Scientist: The target is a phage protein, with this sequence: MNTNYNNNFDRELDWDSEIVKDSEYIILPAGLYQFTVEGYERAQHTPSPNNPNAKLPSCPKAIISIKIDANEGEKTLKHNLFLHSSVEGMLSAFFGAIGLKKKGEPLKMAWNQITGTTGVCKVVVKDSSNGNQYNEIKGMIYKEDVDIANVLNVSNPFTNEASQPTFNANTQPWNNGQGGF

The starting minibinder is: SVLENHVMSLAHFNMKYLLSEEEQKQVAKLVKEKIKELQAQGLSDSEIYNIMKKFIQEQIAKLQQ

Modelled complex:
Amino acid sequence: MNTNYNNNFDRELDWDSEIVKDSEYIILPAGLYQFTVEGYERAQHTPSPNNPNAKLPSCPKAIISIKIDANEGEKTLKHNLFLHSSVEGMLSAFFGAIGLKKKGEPLKMAWNQITGTTGVCKVVVKDSSNGNQYNEIKGMIYKEDVDIANVLNVSNPFTNEASQPTFNANTQPWNNGQGGF
Amino acid sequence: SVLENHVMSLAHFNMKYLLSEEEQKQVAKLVKEKIKELQAQGLSDSEIYNIMKKFIQEQIAKLQQ
């Protein structure tokens, strides 16, 4: 469903008007994306009682709201983190991606510090059983492993002058990203 | 060249986390060929970089399931 009409002539609609244009639904192409943590909520994982292949027992989970501001548009994804030792590596990767954990060092998890942090995640495209597509976060990249200049949603280096915004602060008000005037 | 270095760095970083080693070799060859093709057309480095971002995304998408 990729029919996206440019709206050349905005007009009021009648109650009986025929509508054709579908809502925009953004699918990010597979790639690495910078994200911002917008928040999280605490919840409980409960495996289906009738699933004999349920491998993760009941445990707490965190539902992380991940915002990606890509060229295709803004997208929010949910990322589940299970508080169970069998999947501790996923917790470590998340905290490593946002810069709170270093490889090989222990971390006492500080959930009150995650909102507003940034990191880089691997986003993929999955097909549902109905043939619809959706995005899934497939992994997190430790901050020490990130080359931010090569993340797909970064600026084009050949249209920008310098990539050192802190050096330009002394010629503008401190708000150089929005210094405008 | 500076353009080639930036494009190859972009490709390698994304391929490292998304593609197998065999697939990375395949895409790297296509990327190098595409840059030369676009340079022969006389496009600016900025135009080529933007085209190559899309090209790299497309090659990765073809090789993802």

Colleague: Every structure and binding outcome here is a prediction, and none has been measured.

Scientist: The first design changes the binder's phenylalanine 13 to arginine. What does that residue touch?

Colleague: Phe13, in the first helix, rests against the target's Leu32, Val146, Asp147 and Asn150. The design ranks worse, so the starting sequence remains the reference, our best so far. The arginine version has no reliable predicted pose. Despite the nearby aspartate, a charged side chain probably suits this partly hydrophobic patch poorly.

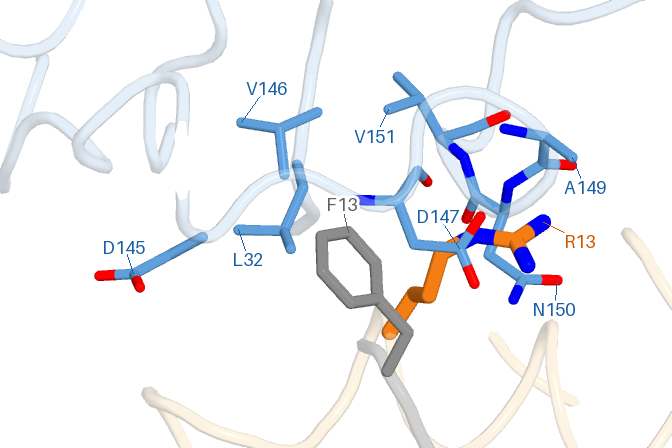
Phenylalanine 13 to arginine, overlaid on the reference pose near target Leu32, Val146, Asp147 and Asn150, with the old side chain gray, the new one orange and target residues blue. Only one of the repeated predictions is pictured each time, with dashes for its possible hydrogen bonds; a bond that most other predictions lack is treated as absent in the text.

Scientist: What about serine 9 to proline?

Colleague: Ser9, also in the first helix, only grazes the target's Asn150. This design ranks better and becomes the reference. Pro9 is just as peripheral. Elsewhere, the binder's Gln64 gains contact with target Ala30, while its Leu3 leaves target Phe158 and its Ser46 and Lys53 lose hydrogen bonds to target Asn156 and Val154, respectively. Proline usually disrupts helices, and these contacts don't explain the gain.

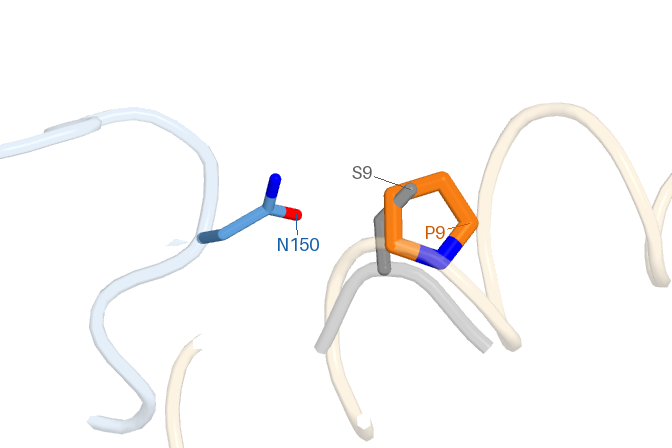
Serine 9 to proline, beside target Asn150.

Scientist: And leucine 18 to glutamine?

Colleague: Leu18 sits in the first helix against the target's Gly31, Leu32 and Lys122. The edit ranks far worse and is dropped. The binder can no longer be placed with confidence. Glutamine is similar in size, so its polar amide is the likely problem on a surface that leucine covers with hydrocarbon.

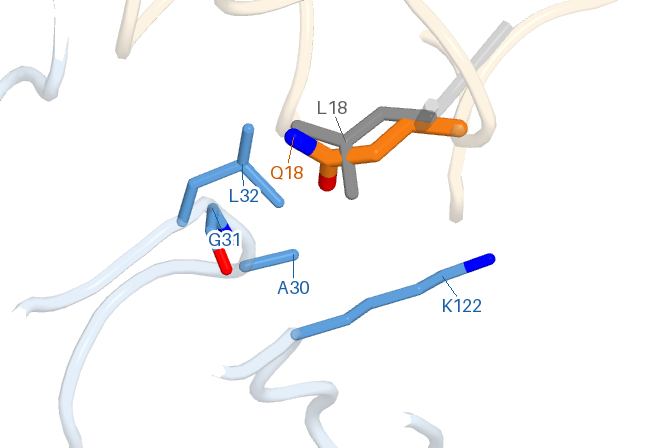
Leucine 18 to glutamine, overlaid on the reference pose near target Gly31, Leu32 and Lys122.

Scientist: How does leucine 18 to arginine fare?

Colleague: It replaces the same contacts with target Gly31, Leu32 and Lys122. It ranks far worse too, with no dependable pose, so Leu18 stays. Arginine would put a charge on a nonpolar contact, and may also be repelled by Lys122.

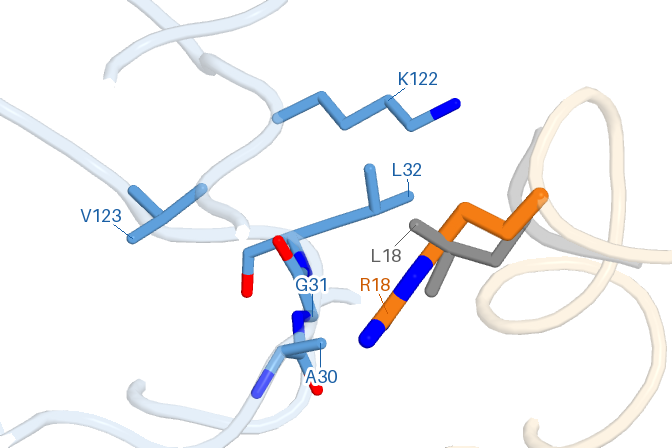
Leucine 18 to arginine, overlaid on the reference pose near target Gly31, Leu32 and Lys122.

Scientist: Next is lysine 53 to glutamate. Where is that?

Colleague: In the third helix, where Lys53 lies against target Leu152 and hydrogen bonds to the backbone of Leu152 and Ser155. The design ranks far worse, and the reference stands. Its placement is uncertain. Lysine can donate hydrogen bonds to backbone carbonyl oxygens, whereas glutamate would face them with negative oxygens of its own, which plausibly explains the loss.

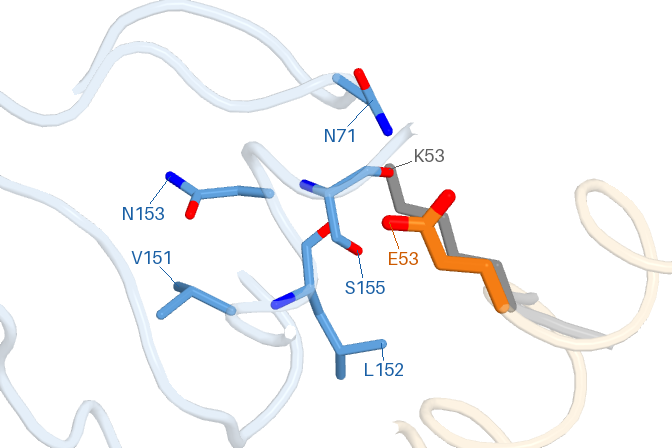
Lysine 53 to glutamate, overlaid on the reference pose near target Leu152 and Ser155.

Scientist: What happens with leucine 10 to lysine together with tyrosine 17 to serine?

Colleague: Both are in the first helix. Leu10 touches target Asn150 and Leu152, and its backbone hydrogen bonds to Asn150. Tyr17 covers target Leu32 and Ile141, with a backbone hydrogen bond to Lys122. The pair ranks far worse, and neither edit is kept. No trustworthy pose emerges. Adding a charge and removing a ring could each spoil hydrophobic packing, but their effects can't be separated here.

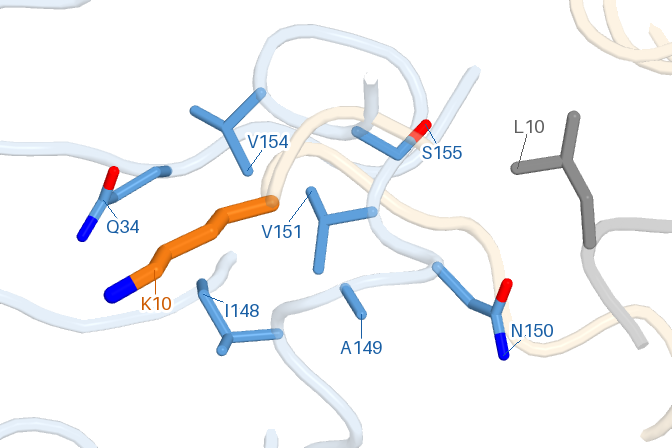
Leucine 10 to lysine, overlaid on the reference pose near target Asn150 and Val151.

Scientist: And leucine 18 to methionine?

Colleague: Leu18 still meets the target's Gly31, Leu32 and Lys122. With methionine the design ranks better, giving a new reference. Met18 keeps those contacts and also reaches target Ala30. Unlike glutamine or arginine, it is nonpolar, and its longer, flexible chain probably follows this surface more closely than leucine can.

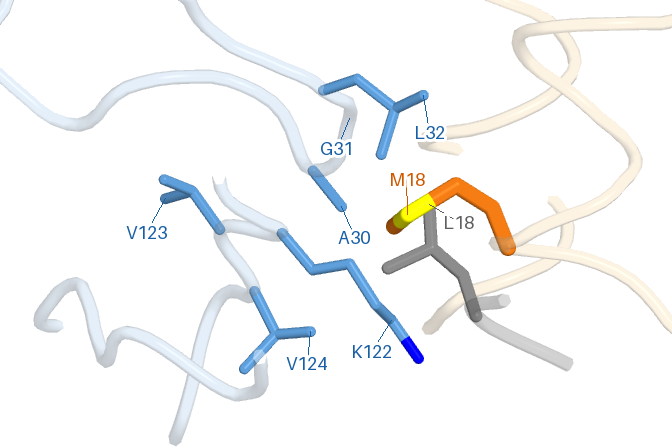
Leucine 18 to methionine, among target Ala30, Gly31, Leu32 and Lys122.

Scientist: What about phenylalanine 13 to tyrosine, combined with tyrosine 49 to serine?

Colleague: Phe13 now touches target Val151 as well as Leu32, Val146, Asp147 and Asn150. Tyr49, in the third helix, leans on target Pro157 and Phe158. Together the edits rank far worse and are discarded. The prediction gives no clear pose. The added hydroxyl might crowd the site around position 13, or serine might leave Pro157 and Phe158 uncovered. Either or both could be responsible.

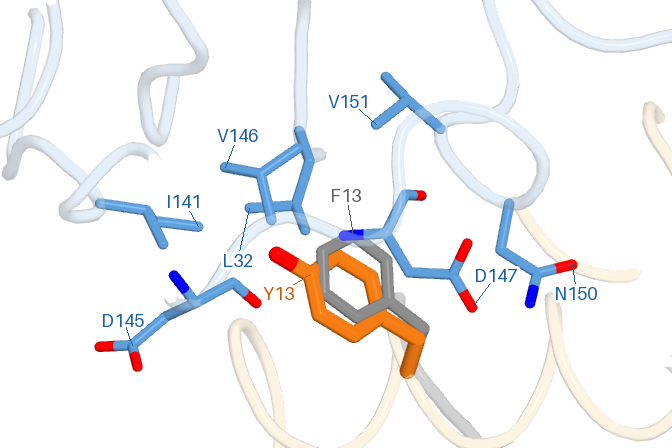
Phenylalanine 13 to tyrosine, overlaid on the reference pose near target Leu32, Val146, Asp147 and Val151.

Scientist: How does asparagine 50 to aspartate do?

Colleague: Asn50, in the third helix, hydrogen bonds to the target's Asn156. The design ranks worse, so Asn50 stays. Asp50 retains that bond. The binder's Val2 gains contact with target Phe158, and its Ser46 and Tyr49 with target Asn156, while Phe13 loses target Val151. Those changes give no clear explanation, though a negative charge may be costly in a partly buried spot.

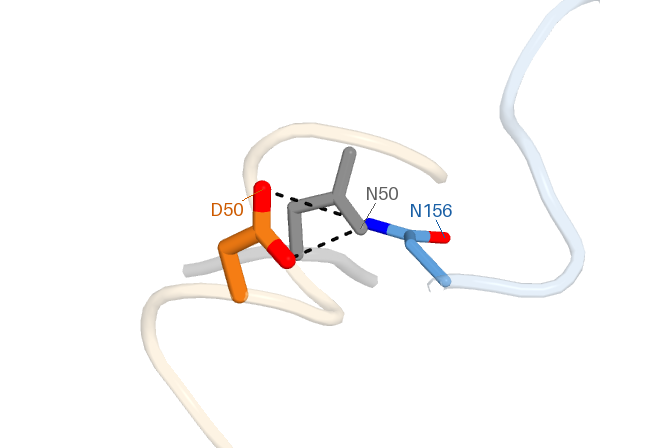
Asparagine 50 to aspartate, beside target Asn156.

Scientist: What does phenylalanine 13 to arginine do now, with Pro9 and Met18 in the binder?

Colleague: The ring it replaces lies among target Leu32, Val146, Asp147, Asn150 and Val151. This time the design ranks far worse, and the reference is unchanged. Again the binder's position is unresolved, consistent with a site that prefers a nonpolar ring to a flexible, charged chain.

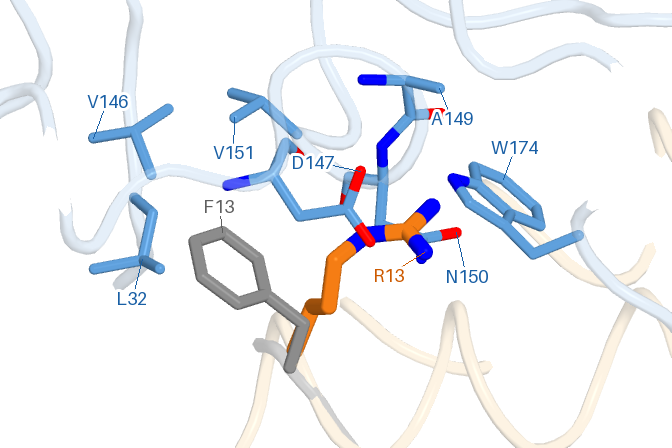
Phenylalanine 13 to arginine, overlaid on the reference pose near target Leu32, Val146, Asp147 and Val151.

Scientist: And tyrosine 49 to phenylalanine?

Colleague: Tyr49 rests on the target's Pro157 and Phe158. The design ranks about the same, so the reference keeps tyrosine. Phe49 holds both contacts and adds target Asn156, while the binder's Phe13 slips off target Val151. The ring seems to do the work at position 49, with the hydroxyl contributing little.

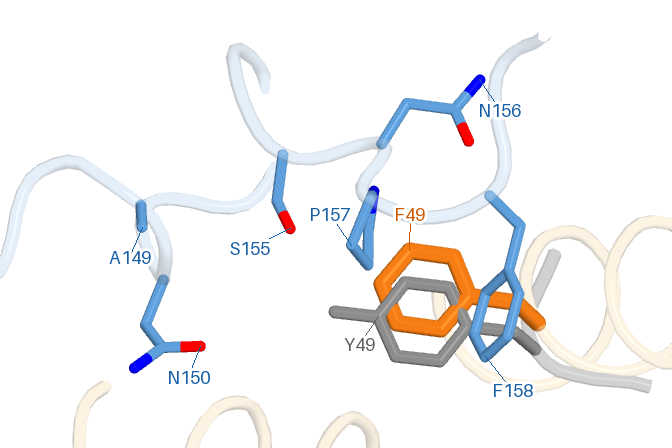
Tyrosine 49 to phenylalanine, beside target Asn156, Pro157 and Phe158.

Scientist: What comes of leucine 10 to tyrosine?

Colleague: Leu10 fits against target Asn150 and Leu152, with its backbone bonded to Asn150. Tyrosine ranks far worse and isn't carried forward. There is no convincing pose to inspect. The larger, rigid ring may not fit so close to the target's loop, which could also disturb the backbone hydrogen bond.

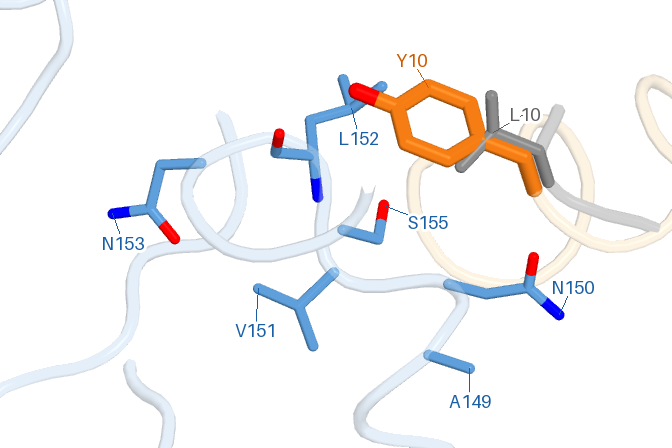
Leucine 10 to tyrosine, overlaid on the reference pose near target Asn150, Val151 and Leu152.

Scientist: And asparagine 14 to serine?

Colleague: Asn14, one helical turn along, hydrogen bonds to the backbone of target Asn150 and touches Leu152. The result ranks far worse, leaving Asn14 in place. The modelled docking becomes unreliable. Serine can form hydrogen bonds too, but it is probably too short to reach that backbone or cover Leu152.

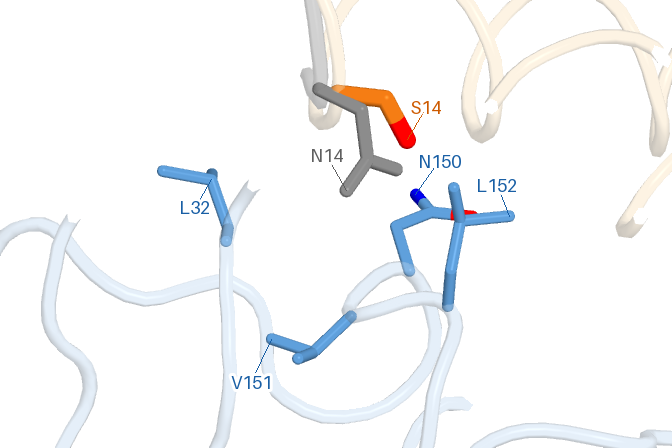
Asparagine 14 to serine, overlaid on the reference pose near target Asn150 and Leu152.

Scientist: How about methionine 18 to glutamate?

Colleague: Met18 spans the target's Ala30, Gly31, Leu32 and Lys122. This one ranks far worse, so methionine stays. No firm pose is predicted, and thus there is no evidence of a salt bridge to Lys122. Taken with glutamine and arginine, it suggests that this site favors nonpolar packing over a polar group of any charge.

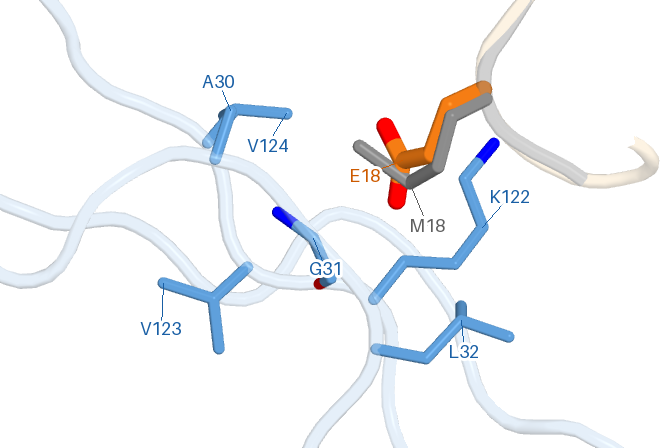
Methionine 18 to glutamate, overlaid on the reference pose near target Ala30, Gly31, Leu32 and Lys122.

Scientist: Next comes histidine 6 to methionine. What does the histidine touch?

Colleague: In the current reference, His6 of the first helix contacts the target's Pro165 and Phe167. The design ranks better and takes over as the reference. Met6 lies against target Pro157 and Phe158 instead, the same residues the binder's Tyr49 touches. Histidine met them in the starting design, but a more hydrophobic side chain may settle there more readily.

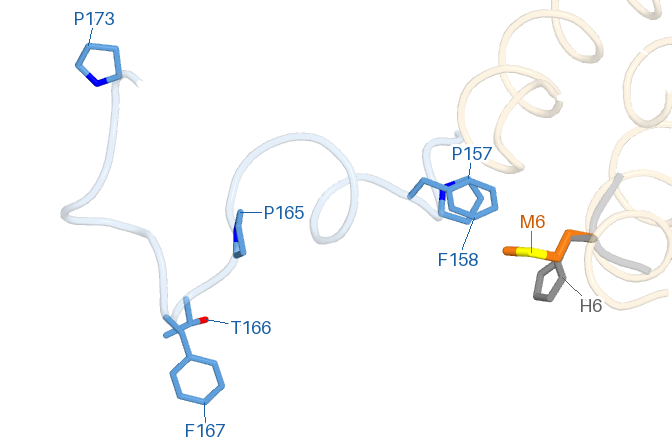
Histidine 6 to methionine, with target Pro157, Phe158, Pro165 and Phe167.

Scientist: What about methionine 6 to tyrosine along with glutamine 57 to lysine?

Colleague: Met6 covers target Pro157 and Phe158. Gln57, in the third helix, touches target Pro29 and Leu152 and hydrogen bonds to Tyr33. The combination ranks better, and both edits enter the reference. The pose shifts, with Tyr6 still on Pro157 and Phe158. Lys57 keeps Leu152, gives up Pro29 and Tyr33, and forms a salt bridge with target Glu72. Ring packing and charge pairing could both help, but neither edit is tested alone.

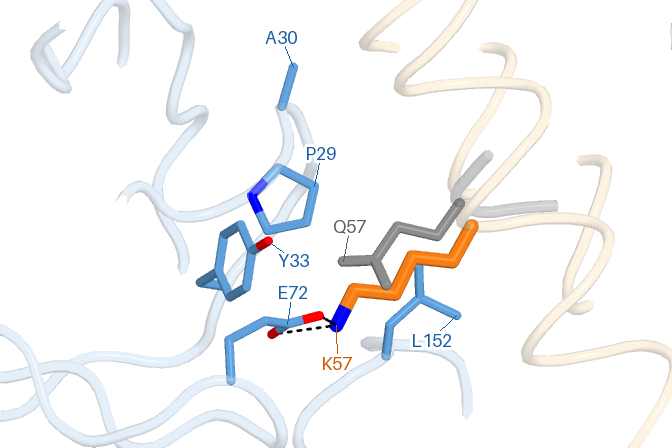
Glutamine 57 to lysine, with target Pro29, Tyr33, Glu72 and Leu152.

Scientist: How does asparagine 50 to aspartate fare on this reference?

Colleague: Asn50 still hydrogen bonds to target Asn156. Here the edit ranks far worse and is set aside. Asp50 makes that bond as well, so the contacts don't account for the drop. Both results suggest that a neutral amide suits this position better than a carboxylate.

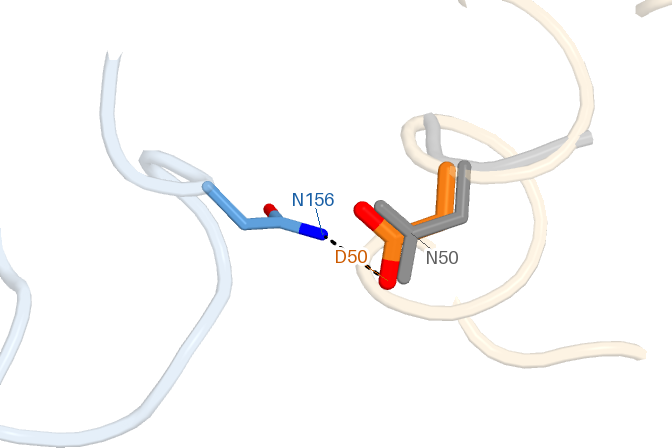
Asparagine 50 to aspartate beside target Asn156, with the old binder overlaid on the new pose.

Scientist: And phenylalanine 13 to leucine?

Colleague: Phe13 remains against target Leu32, Val146, Asp147, Asn150 and Val151. Leucine ranks far worse, and phenylalanine is retained. The complex has no well-supported pose. Since leucine is also hydrophobic, the site probably needs the size and flat shape of the ring as well.

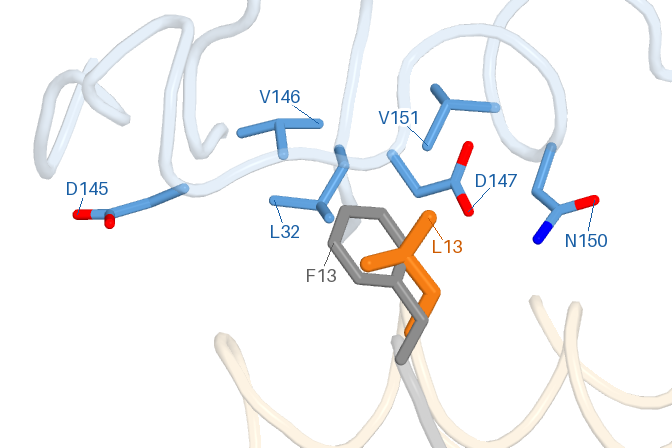
Phenylalanine 13 to leucine, among target Leu32, Val146, Asp147, Asn150 and Val151.

Scientist: Which design is best overall?

Colleague: The one carrying Tyr6, Pro9, Met18 and Lys57. It ranks far better than the start, and its interface is predicted with confidence. Its sequence is: SVLENYVMPLAHFNMKYMLSEEEQKQVAKLVKEKIKELQAQGLSDSEIYNIMKKFIKEQIAKLQQ

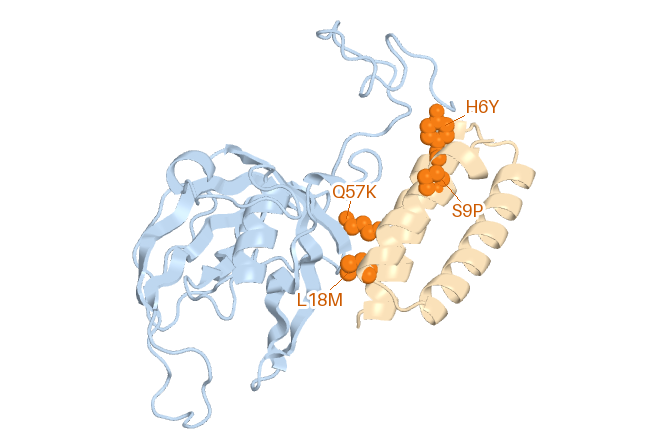
The whole final complex, with the target pale blue, the binder pale orange and the side chains that differ from the start as orange spheres.

Scientist: So what does this target want from a binder?

Colleague: The predictions favor an interface carried by the binder's first and third helices. On the first, they favor phenylalanine at 13 against target Leu32, Val146 and Val151, leucine at 10 beside target Leu152, and asparagine at 14 to reach the backbone of target Asn150. Position 18 does best with a flexible, nonpolar methionine over target Ala30 to Leu32. The binder's Tyr17 covers target Leu32 and Ile141, though its importance isn't isolated, and the benefit of Pro9 remains unexplained.

Target Pro157 and Phe158 suit hydrophobic partners: methionine or tyrosine at binder position 6, and either tyrosine or phenylalanine at 49. Along the third helix, the predictions also favor neutral asparagine at 50 for target Asn156, lysine at 53 for the backbone of target Leu152, and possibly lysine at 57 for target Glu72.

They argue against polar or charged side chains at binder position 18, arginine or leucine at 13, a bulky ring at 10, a shorter side chain at 14, and negative charge at 50 or 53.